User: The target is shikimate kinase from Eubacteriales, an enzyme of the pathway that supplies aromatic amino acids.

Target sequence: MKNIFLCGFMGCGKSTVGAELSSLLSMKFIDMDKYIEQKVGKTIPEIFEKYGEKRFREYEQAAAAELASKSGLVVATGGGAVLSDKNTAAFKSGGIIVFIDVPLEVIAKRLEGDTSRPLLQREDKFAALRELYEKRMPFYRKAADLIVSNNDNAPAVTVAQKIASSPKIKKLLG

Starting minibinder, 68 residues: MRFLSRREREELAERAIAEDFKIYKKNPKQSWEELLEEIKRDYKWFTGEEVTDEEIRRVLRRAMRKFR

This is the structural model for those sequences.
Amino acid sequence: MKNIFLCGFMGCGKSTVGAELSSLLSMKFIDMDKYIEQKVGKTIPEIFEKYGEKRFREYEQAAAAELASKSGLVVATGGGAVLSDKNTAAFKSGGIIVFIDVPLEVIAKRLEGDTSRPLLQREDKFAALRELYEKRMPFYRKAADLIVSNNDNAPAVTVAQKIASSPKIKKLLG
Amino acid sequence: MRFLSRREREELAERAIAEDFKIYKKNPKQSWEELLEEIKRDYKWFTGEEVTDEEIRRVLRRAMRKFR
């Protein structure tokens, strides 16, 4: 199996980097959250409302196993997917996991460009964002076969080129 | 799923289907036909197997006895 699974915190660019990477490597791009939504016929918020988070994680596990059994995919995984050892094992059986490591301050700048968020709520949510970021980073590092940093807020195509040129990716695809 | 046996996938599906039915009973707006389509979708995704309407009704009855 020859797949690339992208993980990382919200705002790290999994989908945009994934789309660029799949184009560079002549692979197919899958956004795993959209894949789940299309399969269930409901948005993720609707899945949470009707069935709860536990059921979403069961759908996520089914999607991870299914996608890992395929070949030629670049998959942008959901931000919580690799918190599951079962999902991480499934992904590793189907290819390699790449962590797109973006510092929180870069992510915060990306989120500041979203004019839908009030300033006062941003201050409240930044503290919550930091706590979630710090909680999740060890899981991304533990899951990853390859870590690619984007400290400079480089464009998605630049990050994708960095992944594609990595010895581990060349060996996977070789 | 690569790391689950056929029996383990079946049990996952049955538990999910039992939960789907419990939600259906609490939701007067959801029709029986909508429930059947949901549980067939879940069964297929968790087990990899397509089933007829008759077969899924038997699965539902088994799941409800098992996971009341």

What is the site like?

Expert: It is mostly helical. The target's Ile36, Val40, Tyr51, Tyr59 and Ala62 offer nonpolar and aromatic surface, alongside charged residues such as Lys50, Lys54, Arg55 and Glu58. The binder meets it with two helices and an N-terminal loop. All structures and binding effects here are computed, and none is measured.

User: Each variant is compared with its parent, the best design so far. What does mutating the binder's Phe46 to Trp do?

Expert: Phe46, in helix 2, rests against the target's Glu58, Tyr59 and Ala62. The variant is predicted to bind much more weakly and has no reliable placement on the target. The larger indole may not fit where the phenyl ring does.

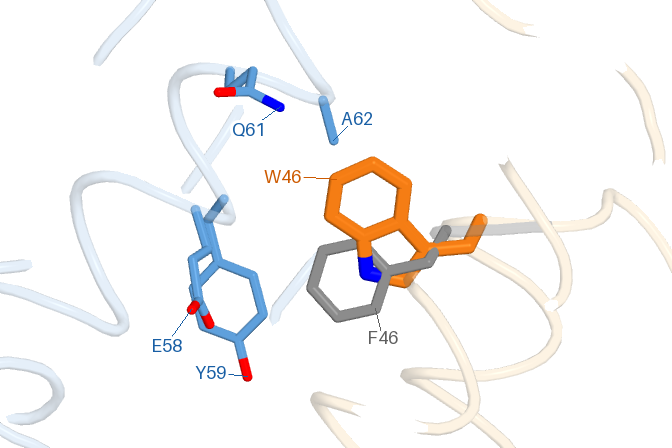
Phe46 to Trp near the target's Glu58, Tyr59, Gln61 and Ala62, with the old side chain gray, the new one orange and target residues blue. These views use one predicted model apiece and draw its polar contacts as dashes; only those that persist from model to model count as bonds in the text.

User: What about Arg2 to Ser with Ala16 to Trp?

Expert: The binder's Arg2, in the loop, has no lasting target contact, while Ala16, in helix 1, hydrogen-bonds through its backbone to the target's Arg55. The calculation strongly disfavors the pair, and the binding geometry becomes uncertain. A bulky ring could crowd Arg55, but the two mutations cannot be separated.

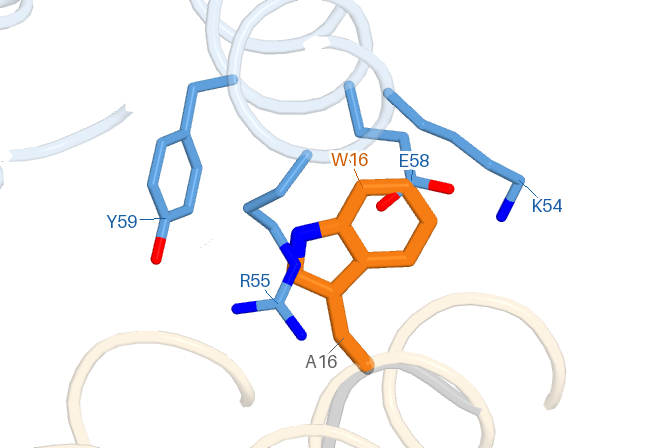
Ala16 to Trp, overlaid on the parent's pose, with the target's Lys54, Arg55, Glu58 and Tyr59.

User: And Glu38 to Gly with Trp45 to Asp?

Expert: Both are in the binder's helix 2. Glu38 forms a salt bridge with the target's Lys50 and a hydrogen bond with Tyr51. Trp45 covers the target's Ile36, Lys39, Tyr59, Ala62 and Ala63 and hydrogen-bonds to Glu66. Computed binding goes down sharply, with no dependable complex. Either mutation could be responsible: glycine removes the polar contacts and tends to destabilize helices, while aspartate brings charge to a largely nonpolar patch.

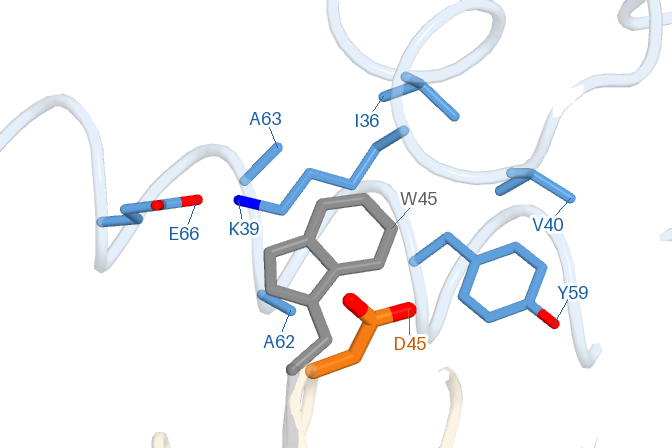
Trp45 to Asp, overlaid on the parent's pose, with the target's Ile36, Lys39, Val40, Tyr59, Ala62, Ala63 and Glu66.

User: How does Leu12 to Tyr with Glu38 to Met fare?

Expert: The binder's Leu12, in helix 1, lies against the target's Glu58, and Glu38 holds the target's Lys50 and Tyr51. By the model, this variant is far less likely to bind, and its position is unresolved. Methionine cannot replace the carboxylate's bonds, and tyrosine may be too large, though neither effect is isolated.

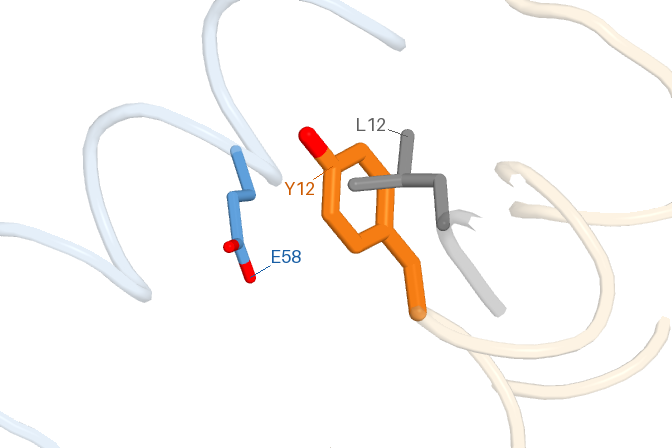
Leu12 to Tyr beside the target's Glu58.

User: What happens with Ala16 to Glu and Glu19 to Lys?

Expert: The binder's Ala16 has its backbone bond to the target's Arg55. Glu19, a turn further along helix 1, forms salt bridges with the target's Lys54 and Arg55 but sits near the like-charged Glu58. The pair is predicted to bind far more weakly, and no trustworthy arrangement emerges. Lysine would face two positive residues, and glutamate may be cramped at position 16. Either or both could matter.

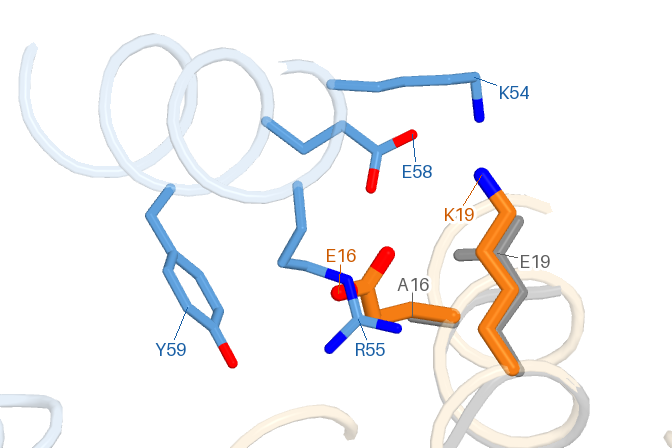
Glu19 to Lys and Ala16 to Glu, overlaid on the parent's pose, with the target's Lys54, Arg55, Glu58 and Tyr59.

User: And Asp20 to Gln?

Expert: The binder's Asp20, in helix 1, makes a salt bridge with the target's Arg55. This single mutation is heavily disfavored by the calculation, which cannot place the binder with confidence. Glutamine is both neutral and longer, so the result suggests that Arg55 needs a short, negatively charged partner here.

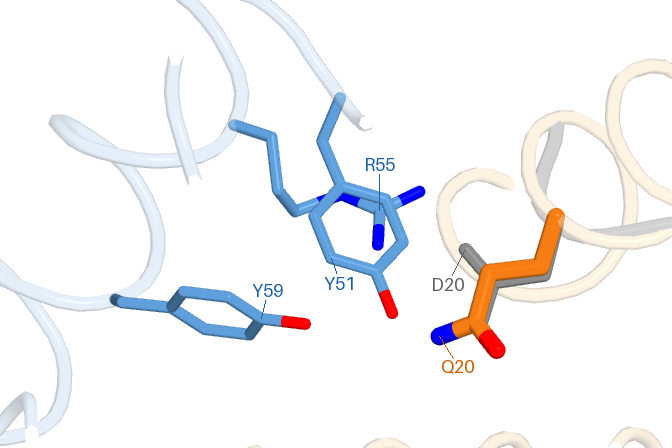
Asp20 to Gln, overlaid on the parent's pose, with the target's Tyr51, Arg55 and Tyr59.

User: What does Asp42 to Glu do?

Expert: The binder's Asp42, in helix 2, also pairs with the target's Arg55, and it both hydrogen-bonds to and nestles against Tyr59. Computed binding goes down a long way.

Glu42 keeps both polar bonds but loses the close fit against Tyr59. The binder's Ala16 gains contact with Arg55, while its Ile23 leaves the target's Lys50, its Phe46 leaves Glu58, and its Arg41 stops bonding to Tyr59. The extra methylene probably disturbs a tight fit despite the unchanged charge.

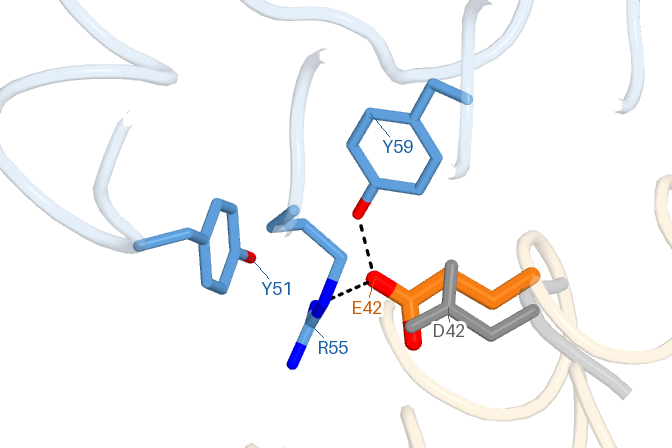
Asp42 to Glu with the target's Tyr51, Arg55 and Tyr59.

User: What about Leu12 to Tyr with Ala16 to Tyr?

Expert: In the parent, these helix 1 residues touch the target's Glu58 and Arg55, respectively. The variant is much less likely to bind, by the model, and has no well-defined docking position. Two large rings a turn apart may hold the helix off the target, although their separate effects are unknown.

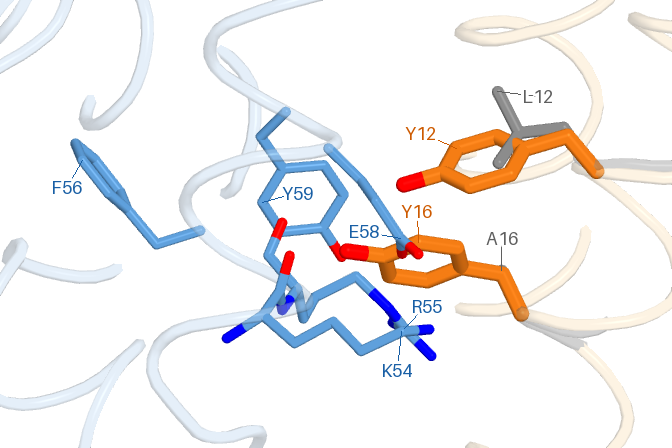
Ala16 to Tyr and Leu12 to Tyr, overlaid on the parent's pose, with the target's Lys54, Arg55, Phe56, Glu58 and Tyr59.

User: And Ile23 to Trp?

Expert: The binder's Ile23, in helix 1, leans on the target's Lys50 and Tyr51. With tryptophan, the design is predicted to bind much more weakly, and where it sits is unclear. This spot seems to suit a compact hydrophobic group better than a broad ring.

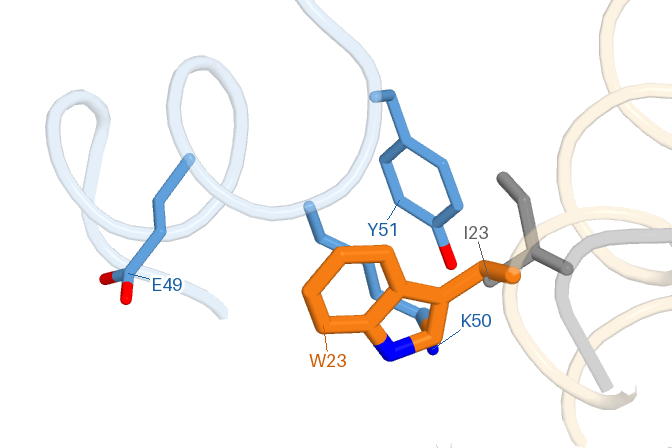
Ile23 to Trp near the target's Glu49, Lys50 and Tyr51.

User: How does Met1 to Ser with Asp42 to Glu compare?

Expert: The binder's Met1 has no persistent target contact, and Asp42 engages the target's Arg55 and Tyr59. The calculation disfavors this variant by a wide margin.

Ser1 stays free, and Glu42 again keeps its polar bonds without the snug contact with Tyr59. The binder's Ala16 gains contact with Arg55, its Arg41 loses the bond to Tyr59, and its Glu19 moves away from the target's Lys54 and Glu58. Since Asp42 to Glu alone gives a similarly large predicted loss, it is the likely cause.

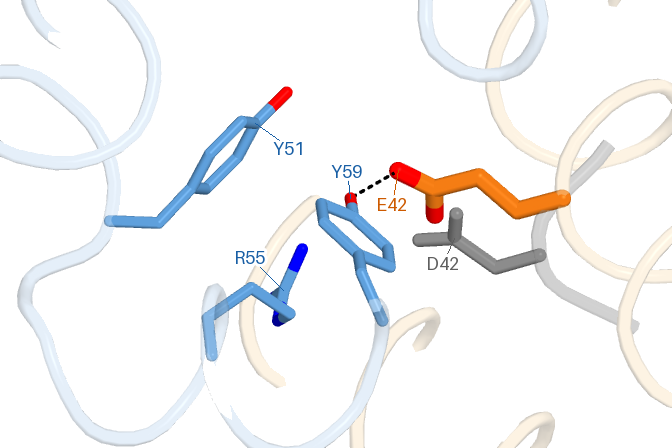
Asp42 to Glu among the target's Tyr51, Arg55 and Tyr59.

User: What about Phe3 to His with Glu19 to Leu?

Expert: The binder's Phe3 reaches from the loop to the target's Ala89, Ala90 and Ser93, and Glu19 bridges to the target's Lys54 and Arg55. Computed binding goes down steeply, leaving no credible pose. Histidine is more polar against the alanines, and leucine's side chain cannot hydrogen-bond to Arg55. The loss cannot be assigned to just one.

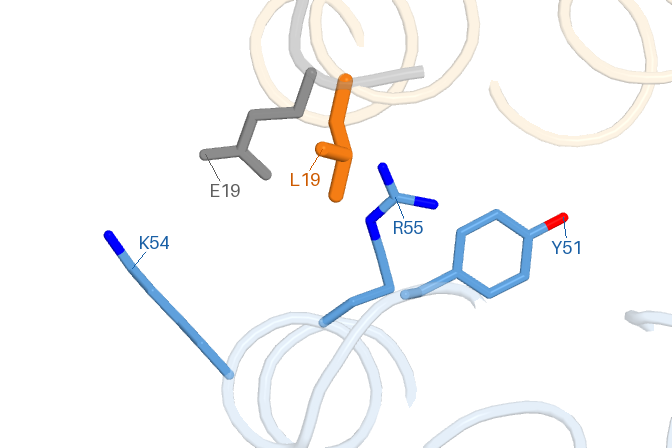
Glu19 to Leu with the target's Tyr51, Lys54 and Arg55.

User: And Arg2 to Lys?

Expert: The binder's Arg2 has no regular partner on the target. The variant is predicted to bind about as tightly as the parent, so the mutation is not kept. Lys2 also finds no partner, consistent with a mild substitution outside the interface.

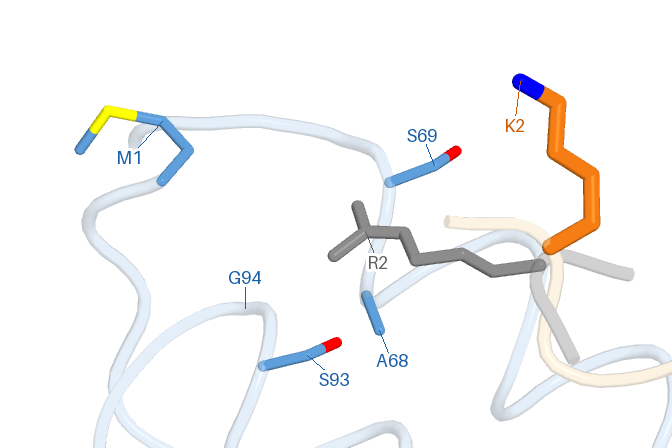
Arg2 to Lys, with the target's Met1, Ala68, Ser69, Ser93 and Gly94.

User: What does Arg41 to Asn do?

Expert: The binder's Arg41, in helix 2, lies along the target's Val40 and hydrogen-bonds to its backbone, as well as to Tyr51 and Tyr59. By the model, the variant is far less likely to bind.

Asn41 makes only a hydrogen bond to the backbone of the target's Lys39. The binder's Trp45 gains contact with the target's Tyr35 but loses its bond to Glu66, and its Glu19 loses the bridge to Lys54. Asparagine is probably too short to span arginine's partners.

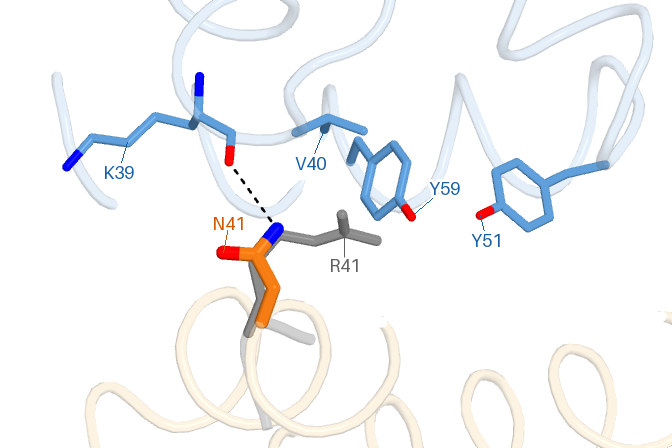
Arg41 to Asn with the target's Lys39, Val40, Tyr51 and Tyr59.

User: And Trp45 to Phe?

Expert: The binder's Trp45 covers the target's Ile36, Lys39, Tyr59, Ala62 and Ala63, with a hydrogen bond to Glu66. This variant is predicted to bind more tightly and becomes the parent.

Phe45 gives up Ala63 and Glu66, keeps the other contacts and adds the target's Val40. The binder's Leu4 now touches the target's Ala65. The smaller ring may settle into the nonpolar patch more comfortably.

There are apparent costs: the binder's Glu19 loses the target's Lys54, and its Arg41 loses the bond to Tyr59 and nears the target's like-charged Lys42. Those two lost bonds therefore seem insufficient to explain the earlier setbacks.

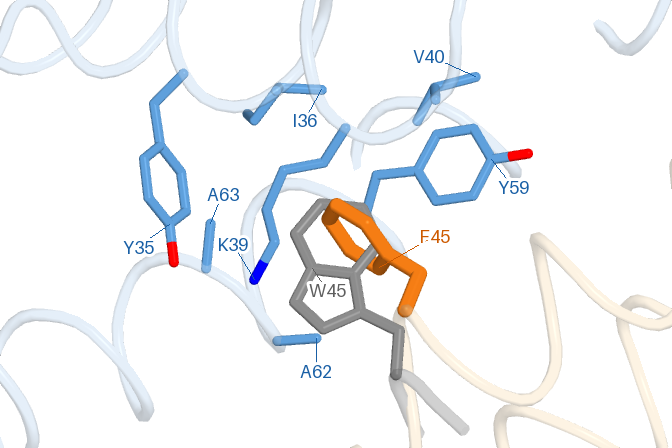
Trp45 to Phe with the target's Tyr35, Ile36, Lys39, Val40, Tyr59, Ala62 and Ala63.

User: What about Arg2 to Lys with Glu19 to Gln?

Expert: In the Phe45 parent, the binder's Arg2 is still free, and Glu19 bridges to the target's Arg55 while lying near Glu58. The calculation favors the pair, and both mutations are carried forward.

Lys2 remains unengaged. Gln19 hydrogen-bonds to the target's Arg55 and to the backbone of Tyr51, and also rests against Tyr51. The binder's Arg15 gains a salt bridge with Glu58, its Phe3 gains contact with Ser93, and its Arg41 moves away from the target's Lys42.

Arg2 to Lys alone made little difference in the earlier parent, so Gln19 probably drives the gain. Its amide can donate and accept hydrogen bonds without repelling Glu58.

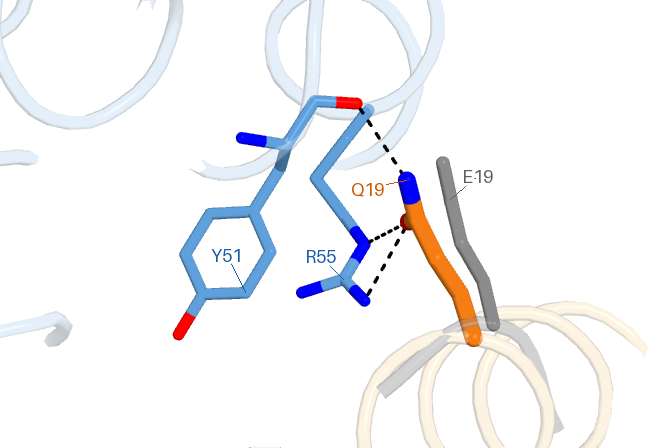
Glu19 to Gln with the target's Tyr51 and Arg55.

User: Which design is best overall?

Expert: The one carrying Arg2 to Lys, Glu19 to Gln and Trp45 to Phe. It is predicted to bind much more tightly than the start, with a confidently modelled interface.

Final sequence: MKFLSRREREELAERAIAQDFKIYKKNPKQSWEELLEEIKRDYKFFTGEEVTDEEIRRVLRRAMRKFR

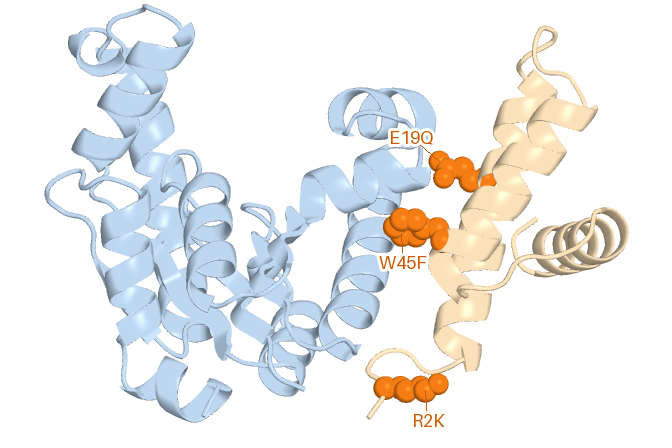
The final complex, with the target pale blue, the binder pale orange and side chains that differ from the start as orange spheres.

User: What does this target want from a binder?

Expert: The predictions favor phenylalanine at binder positions 45 and 46, covering the target's patch around Ile36, Val40, Tyr59 and Ala62. Around the target's Arg55, they favor short acids at binder positions 20 and 42 and a neutral amide at 19. They also favor the long reach of the binder's Arg41 toward the target's Val40 and two tyrosines, and its compact Ile23 against Lys50 and Tyr51.

The binder's Phe3, Leu12, Ala16 and Glu38 look worth keeping, though they change only in paired mutations. Its positions 1 and 2 show no steady contact.

The calculations argue against tryptophan at binder positions 23, 45 or 46, glutamine at 20, glutamate at 42 and asparagine at 41. More tentatively, they disfavor large rings at 12 and 16, lysine or leucine at 19, and aspartate at 45. Across this site, they favor side chains of the right size and reach over added bulk.